# Side-chain changes in a minibinder against a DUF306 domain-containing protein

The target is a DUF306 domain-containing protein from Flavobacteriales.

Target sequence: MPDKNPSIQRQWMLVSLDGFSRDQLIAHKAEINLTGKMEKGKIQGSAYMGCNQMSFTSEFKNGGTLKISKGVSTMKACQDMHLETSFQKEFETMTKYTVEGHFLTLSDDQGNTMKFVAADWD

Starting binder sequence: GPPPPTVRIWFGDDGEGATVEENEDLLEVLENLMEDLRRDHPGSAVVLLPELRELAERVRARIAAAAQ

This is the structural model for those sequences.
């Protein structure tokens, strides 16, 4: 098993999620962070959608299959929780990914997508 | 009643019961969250780390019991 996947193990800023404008995503500093260690093909990741800290285990398999295994989230209340709630619901159902340069797209079996751009793009 | 939880275990759609591998993944996720809070959110860490440590210890005990 490889112990790293540099095309994936980046910080990813969320730039597309159905129901939210790009300005809303920027205002929430919406991101996932996949720079964590990789062991047995699993990457330890984190997410932030404006309120709670989220941590999860993910596996980005050859051939474009994605599995999200386990996650833990803090449970504080914030004034605007809509993005976080929608993200959590949809992220856990994602089964596929593509990476094209500095863009990561996640998708499920229903055609829903999330799109990210690498934070370290230059 | 018990106090409301300050953290939530977040499971995917398959909702399967916890295997040894799943508990090992959960432990790693908990340790990473604790490290992230300690580093980036120290005020939240003061509040949350005691409960997170207790959860991690319960998960460790579950893993150890399965190895016997």
């Amino acid at each position: 098993m490889p112990d790293k996947n540099p095309s994936i193990q980046r910080q990813w800023m969320l730039v597309s999620l159905d129901g939210f404008s790009r300005d809303q995503l920027i205002a929430h500093k919406a991101e996932i962070n996949l720079t964590g260690k990789m062991e047995k093909g699993k990457i330890q990741g984190s997410a932030y959608m404006g309120c709670n800290q989220m941590s999860f285990t993910s596996e980005f398999k050859n051939g474009g299959t994605l599995k999200i295994s386990k996650g833990v989230s803090t449970m504080k209340a914030c004034q605007d929780m809509h993005l976080e709630t929608s993200f959590q619901k949809e992220f856990e159902t994602m089964t596929k990914y593509t990476v094209e340069g500095h863009f990561l797209t996640l998708s499920d079996d229903q055609g829903n997508t999330m799109k990210f751009v690498a934070a370290d793009w230059d | 009643g018990p106090p409301p939880p300050t953290v939530r275990i977040w499971f995917g759609d398959d909702g399967e019961g916890a295997t040894v591998e799943e508990n090992e993944d959960l432990l790693e996720v908990l340790e990473n969250l604790m490290e992230d809070l300690r580093r980036d959110h120290p005020g939240s860490a003061v509040v949350l780390l005691p409960e997170l440590r207790e959860l991690a210890e319960r998960v460790r005990a579950r893993i150890a019991a399965a190895a016997q």

Every structure and outcome here is a computational prediction, and none has been confirmed by experiment.

## The binder's opening loop, strand and first helix

Carrying p.Pro5Tyr, the binder is predicted to attach to the target far less firmly. Its Pro5, in the opening loop, only grazes target Met75, and with tyrosine there the binder cannot be placed reliably. Proline's rigid backbone may help position the nearby strand, although the contacts do not establish this. The starting sequence remains the working design.

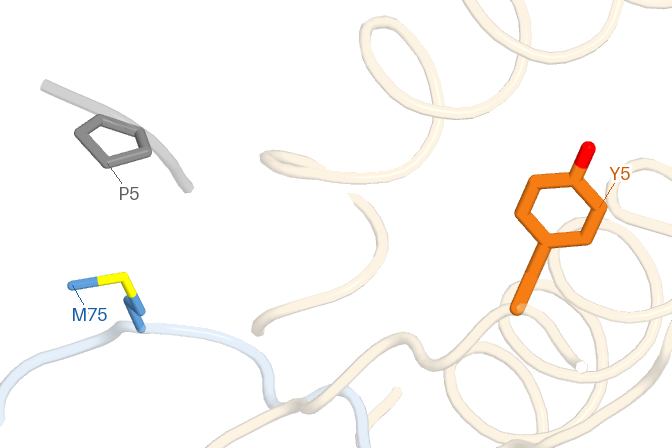
The p.Pro5Tyr candidate is laid onto the earlier design's pose, with the old side chain in gray, the new one in orange and target Met75 in blue. Here and below, any dashes link polar atoms that lie close in one sampled model; the description keeps to bonds found in a majority of the models.

The p.Asp36His candidate is set against the working design, and its predicted binding is weaker. Asp36, in the binder's first helix, brushes target Ser46, whereas histidine finds no lasting partner. Binder Val29 also loses its backbone hydrogen bond to target Ser55 and its contact with target Gly71, and binder Leu33 parts from target Val72. The cost may therefore lie in how the whole helix sits.

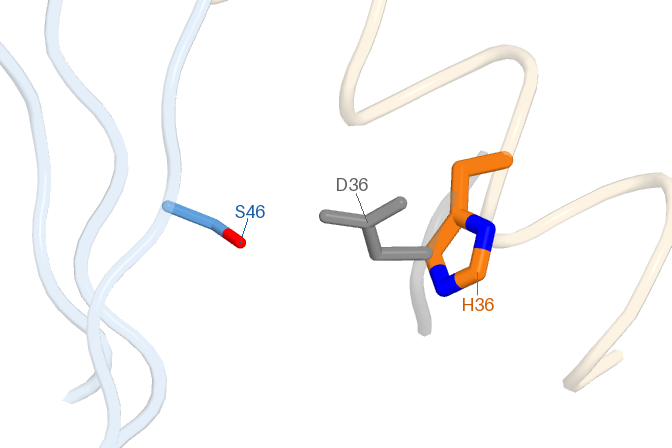
The p.Asp36His change is shown beside target Ser46.

The modelled outcome of p.Trp10Ile is a more stable complex. On the binder's strand, Trp10 lies against target Met54, Phe56, Gly71 and Phe91. Isoleucine keeps the backbone hydrogen bond to target Gly71 and rests on target Met54, Gly71, Val72 and Ser73. Binder Phe11 meanwhile leaves target Lys70 for target Phe56, Gln88 and Phe91, while binder Val29 loses its hydrogen bond to target Ser55 and its contact with Gly71. Isoleucine suits strands, and its smaller size plausibly makes room for its aromatic neighbor. This candidate becomes the working design.

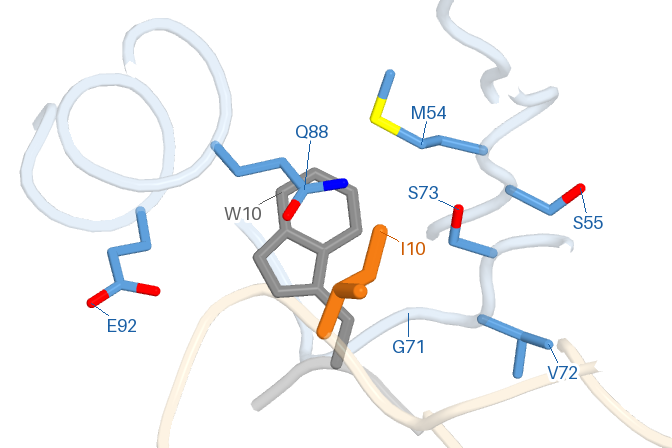
The p.Trp10Ile change is shown among target Met54, Ser55, Gly71, Val72, Ser73, Gln88 and Glu92.

Taken alone, p.Ile10Ser is expected to make binding much less tight. Serine preserves the backbone hydrogen bond to target Gly71 but gives up all of isoleucine's packing. A new hydrogen bond from binder Asp25 to target Ser69 does not make up the difference. Backbone pairing here apparently needs the support of a nonpolar side chain, and the binder keeps Ile10.

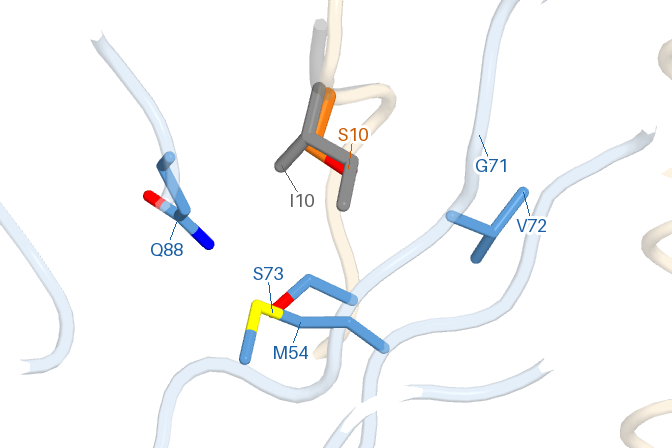
The p.Ile10Ser change is shown with target Met54, Gly71, Val72, Ser73 and Gln88.

## The binder's helices and the target's charged loops

In the prediction, p.Glu28Asp seems to enhance affinity. Glu28, in the binder's first helix, holds its negative charge close to that of target Glu39. The shorter aspartate avoids this approach and just reaches target Gln44. On the strand, binder Ile10 gains contact with target Gln88, and binder Phe11 gains contact with target Lys70 and a backbone hydrogen bond to target Gly71. Reduced repulsion and a better-seated strand could both contribute. The change is carried forward.

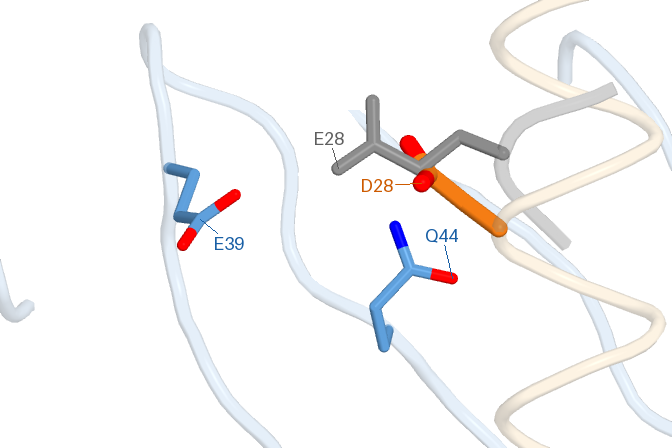
The p.Glu28Asp change is shown with target Glu39 and Gln44.

With p.Ser44Asp, the binder is predicted to attach about as firmly as before. Ser44, in its second helix, has no consistent target contact, while aspartate forms a salt bridge with target Lys76. Such pairs often yield little at a protein surface, where water already stabilizes both charges, and that may be the case here. The change is not kept.

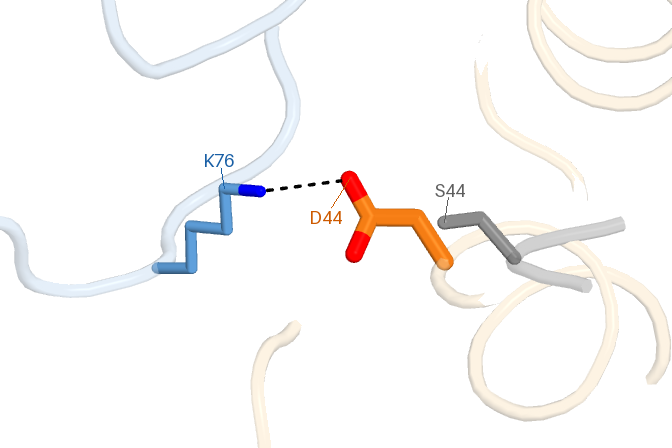
The p.Ser44Asp change is shown beside target Lys76.

Set against the working design, the p.Asp25Val candidate has far inferior computed binding. Asp25, in the binder's first helix, forms a salt bridge with target Lys42 and leans on target Lys70. Valine trades these for contact with target Thr57. The strand contacts that arrived with p.Glu28Asp also disappear, though others form, including a hydrogen bond from binder Arg8 to target Gln88. A site flanked by lysines probably calls for a negative charge, and the aspartate stays.

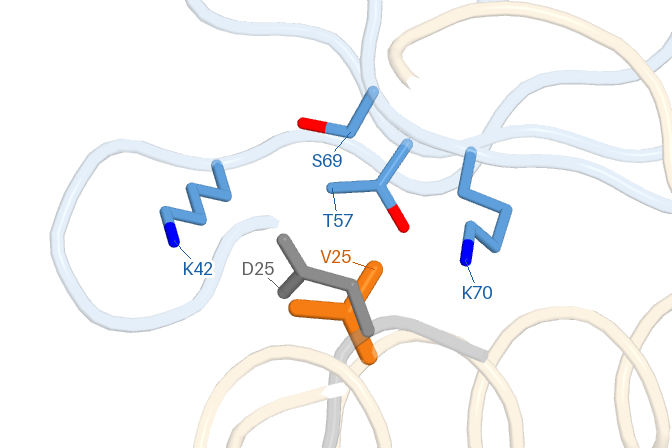
The p.Asp25Val change is shown among target Lys42, Thr57, Ser69 and Lys70.

## The target's strands and their margins

The predicted outcome of p.Val29Ile is a less stable complex. Val29, in the binder's first helix, nestles against target Ser55, Phe56, Thr57, Lys70 and Val72, with a backbone hydrogen bond to that serine. Isoleucine retains most of this but exchanges target Thr57 for Gly71. The contacts alone hardly explain the decline, though the extra carbon may crowd a close fit. Valine is retained.

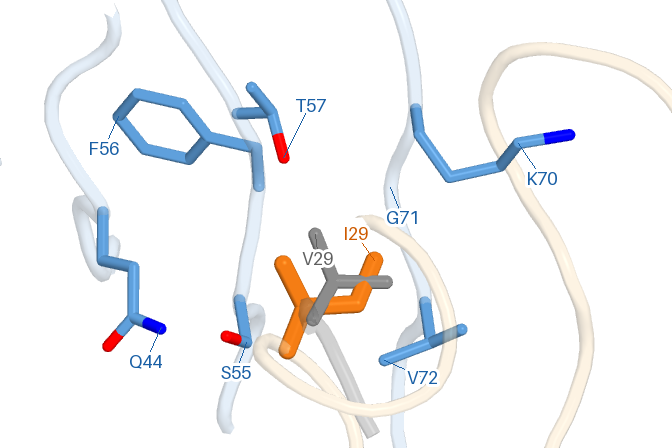
The p.Val29Ile change is shown with target Gln44, Ser55, Phe56, Thr57, Lys70, Gly71 and Val72.

On its own, p.Asp14Pro is expected to tighten binding. Asp14, in a binder loop, has no persistent partner on the target, whereas proline settles against target Lys70. Binder Phe11 shifts from target Phe56, Gln88 and Phe91 to target Met54 and Ser69. Proline may both stiffen the loop and offer a nonpolar surface to the lysine's carbon chain. The gain comes even though binder Asp28 now approaches the like charge of target Glu39, and this candidate becomes the working design.

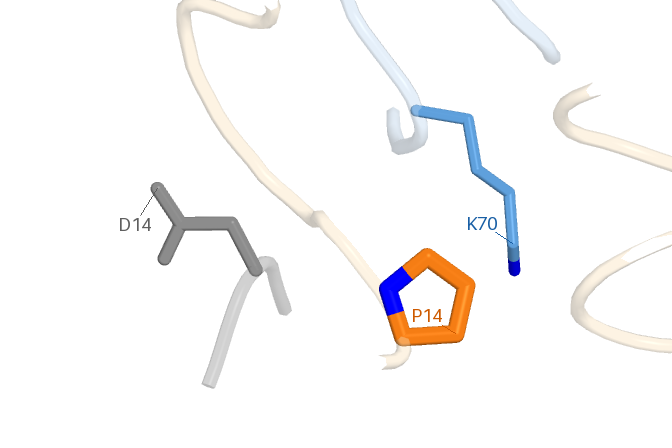
The p.Asp14Pro change is shown beside target Lys70, with the old binder laid onto the new pose.

Made in this new background, p.Ser44Asp seems to leave predicted affinity intact. A binder serine with no regular target contact again gives way to an aspartate paired with target Lys76. An added salt bridge evidently need not improve a design, and the binder keeps Ser44.

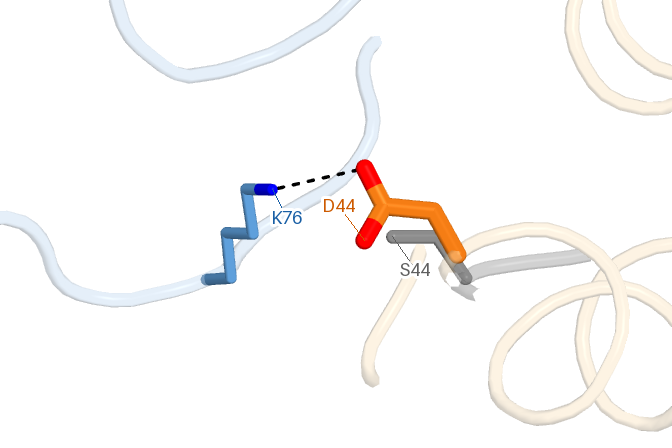
Target Lys76 is drawn next to the p.Ser44Asp change.

Carrying p.Val29Thr, the binder is modelled as attaching far less firmly. Threonine has nearly valine's shape and keeps most of its contacts. It replaces packing against target Thr57 with a hydrogen bond and reaches target Gly71, while binder Asp25 also meets that target threonine. A likely explanation is that burying a hydroxyl group costs more than the new bond repays. The working design is unchanged.

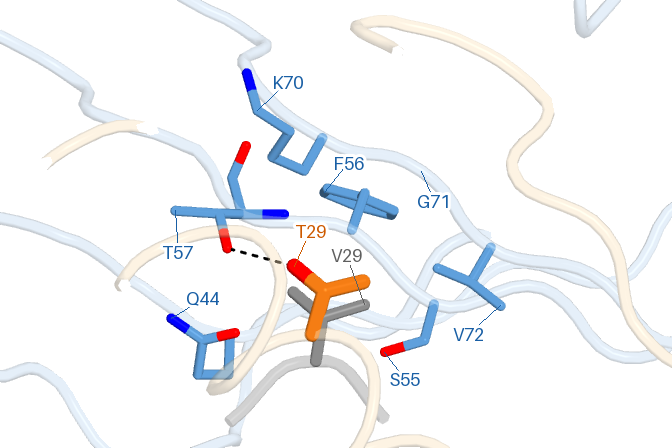
The p.Val29Thr change is shown with target Gln44, Ser55, Phe56, Thr57, Lys70, Gly71 and Val72.

The p.Ile10Gln candidate is compared with the working design, and its predicted binding is much poorer. Binder Ile10 sits against target Met54, Gly71, Ser73 and Gln88, but glutamine yields no dependable model of the complex. Together with the serine result, this suggests that a polar side chain, short or long, is a poor substitute for isoleucine.

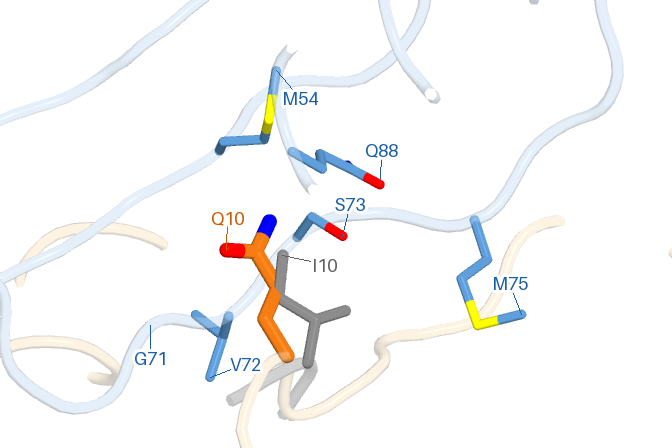
The p.Ile10Gln change is shown among target Met54, Gly71, Val72, Ser73, Met75 and Gln88.

## Along the binder's first helix

The computed outcome of p.Asp25Ile is a greatly destabilized complex. The change removes the aspartate that pairs with target Lys42 and touches target Lys70, and the binder's placement becomes uncertain. Isoleucine, like valine, is uncharged and branches close to the backbone, so lost attraction and an awkward shape are both possible causes. The binder keeps Asp25.

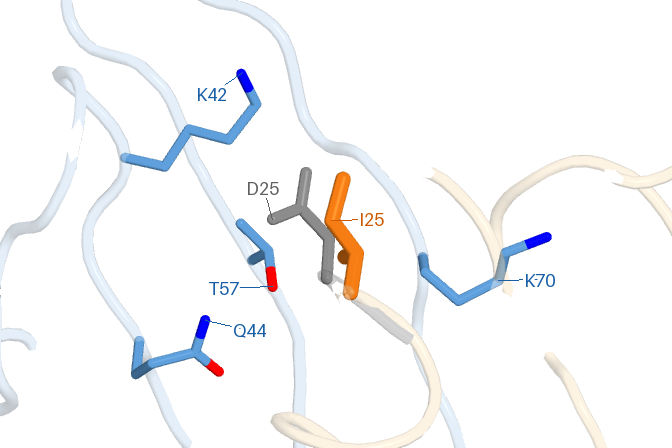
The p.Asp25Ile change is shown with target Lys42, Gln44, Thr57 and Lys70.

The change p.Glu22Tyr seems to diminish predicted affinity sharply. Binder Glu22 only skims target Lys70, yet the tyrosine candidate has no trustworthy bound arrangement. So light a contact does not explain so large an effect. Negative charge near the target's lysines may matter, or the ring may be hard to accommodate. The glutamate stays.

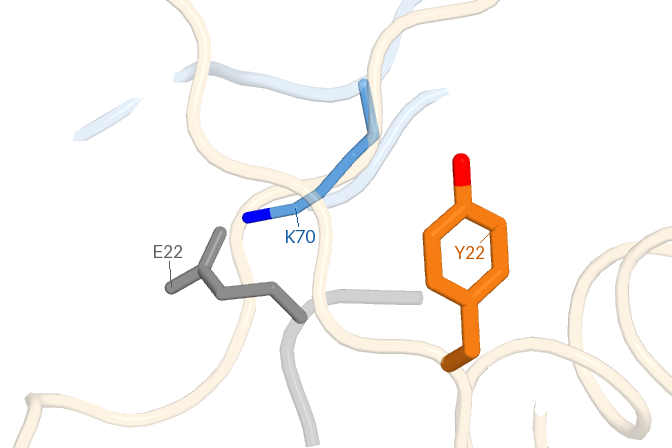
The p.Glu22Tyr candidate is laid onto the earlier design's pose, beside target Lys70.

With p.Leu26Gln, the binder is expected to hold the target far less firmly. Its Leu26 rests against target Lys70, and with glutamine the complex is too uncertain for new contacts to be read. Much of a lysine side chain is hydrocarbon, which leucine probably covers better than a polar amide can. The change is dropped.

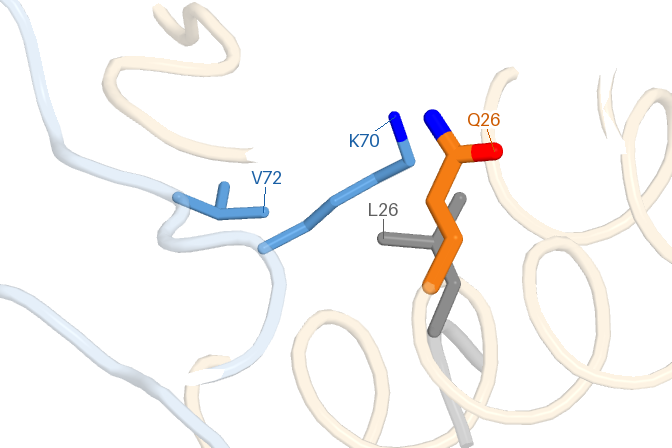
The p.Leu26Gln change is shown with target Lys70 and Val72.

Beside the working design, the p.Val29His candidate is far inferior in modelled binding. Binder Val29 fits against target Ser55, Phe56, Thr57, Lys70 and Val72, while histidine leaves the binder without a well-defined position. The ring is both larger and more polar than valine, so it may combine the drawbacks inferred for isoleucine and threonine.

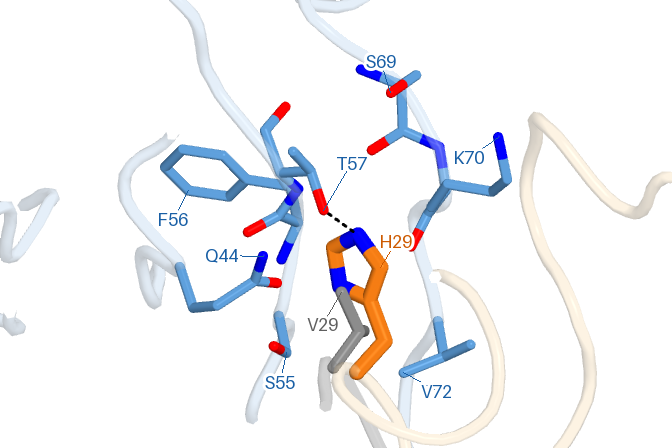
The p.Val29His change is shown among target Gln44, Ser55, Phe56, Thr57, Ser69, Lys70 and Val72.

The predicted outcome of p.Val29Ile, now in a binder containing Pro14, is again a less stable complex. Isoleucine swaps target Thr57 for Gly71 as before. Binder Ile9 gains contact with target Val72, and binder Asp28 is no longer close to target Glu39, but valine still comes out ahead and stays. The penalty is milder than for threonine or histidine, suggesting that a little extra bulk is tolerated better than polarity.

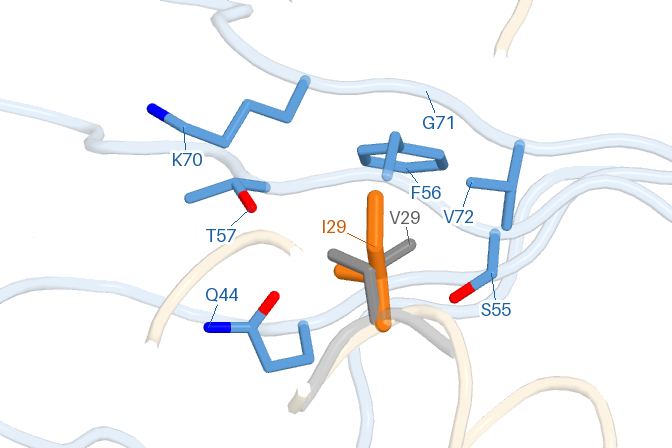
Target Gln44, Ser55, Phe56, Thr57, Lys70, Gly71 and Val72 are drawn around the p.Val29Ile change.

For p.Leu26Lys, the computed outcome is a much less stable complex. The leucine that lay against target Lys70 is gone, and no reliable docking emerges. Repulsion between the lysines is plausible, but since neutral glutamine also fares badly, lost nonpolar packing is the simpler shared explanation. The binder retains Leu26.

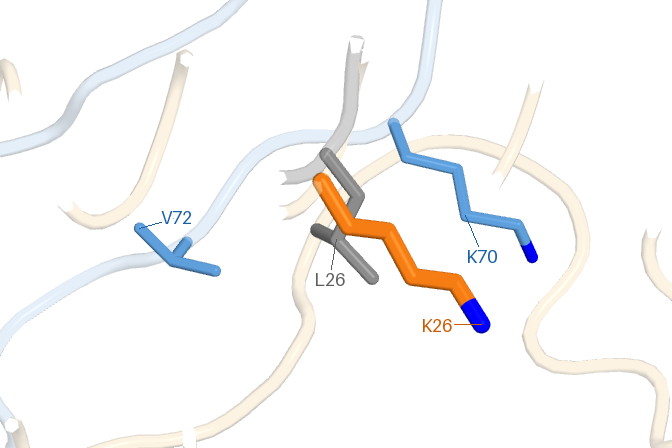
The p.Leu26Lys change is shown with target Lys70 and Val72.

Taken alone in the present working design, p.Asp36His is expected to make binding far less tight. Binder Asp36 lightly meets target Ser46 and Gln53, and histidine holds no stable contact. Farther away, binder Ile10 loses target Gln88, which gains a hydrogen bond from binder Arg8, and binder Phe11 moves from target Met54 and Ser69 to target Phe56 and Gln88. The penalty is larger than in the starting design and may again be indirect, as the local contacts do not account for it. The change is not adopted.

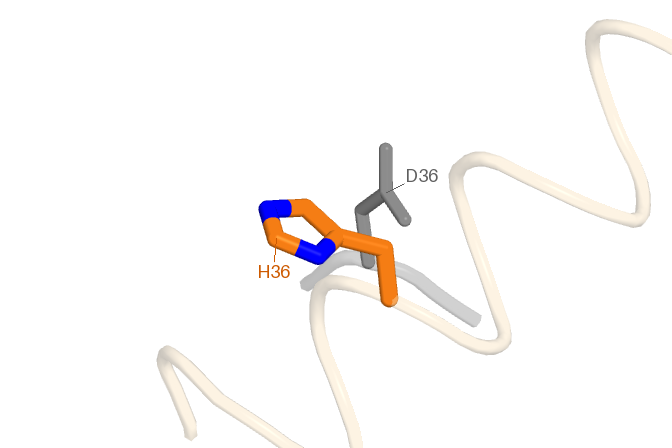
The p.Asp36His change is shown with the old binder laid onto the new pose and no target residue near enough to draw.

## The whole interface

The best design in the series carries p.Trp10Ile, p.Asp14Pro and p.Glu28Asp. It is predicted to bind far better than the starting design, and its interface is modelled with confidence.

Final binder sequence: GPPPPTVRIIFGDPGEGATVEENEDLLDVLENLMEDLRRDHPGSAVVLLPELRELAERVRARIAAAAQ

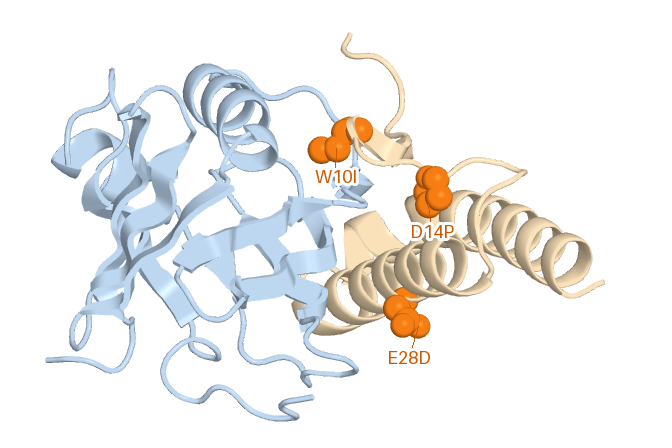
The final complex is shown with the target in pale blue, the binder in pale orange and the side chains that differ from the start as orange spheres.

The predictions favor a binder whose backbone, at Thr6, Arg8, Ile10 and Phe11, pairs with the target's backbone at Met75, Ser73 and Gly71. At binder position 10 they prefer a medium-sized nonpolar side chain, with isoleucine ahead of tryptophan and far ahead of serine or glutamine. Proline is favored in the flanking binder loops, at positions 5 and 14.

On the binder's first helix, they favor a small nonpolar valine at 29 against the target's strands, leucine at 26 against target Lys70, and aspartate at 25 paired with target Lys42. At binder position 28, near target Glu39, the shorter acid is preferred. Binder Leu30, Leu33, Leu37 and Leu48 extend the packing over target Gln53, Val72 and Thr74, though no candidate tests them.

The predictions argue against polar side chains at binder positions 10, 26 and 29, extra bulk at 29, and branched nonpolar residues at 25. They also disfavor tyrosine at 5 or 22 and histidine at 36, even though the original residues there make little contact, and they give no reward for a salt bridge from binder position 44 to target Lys76.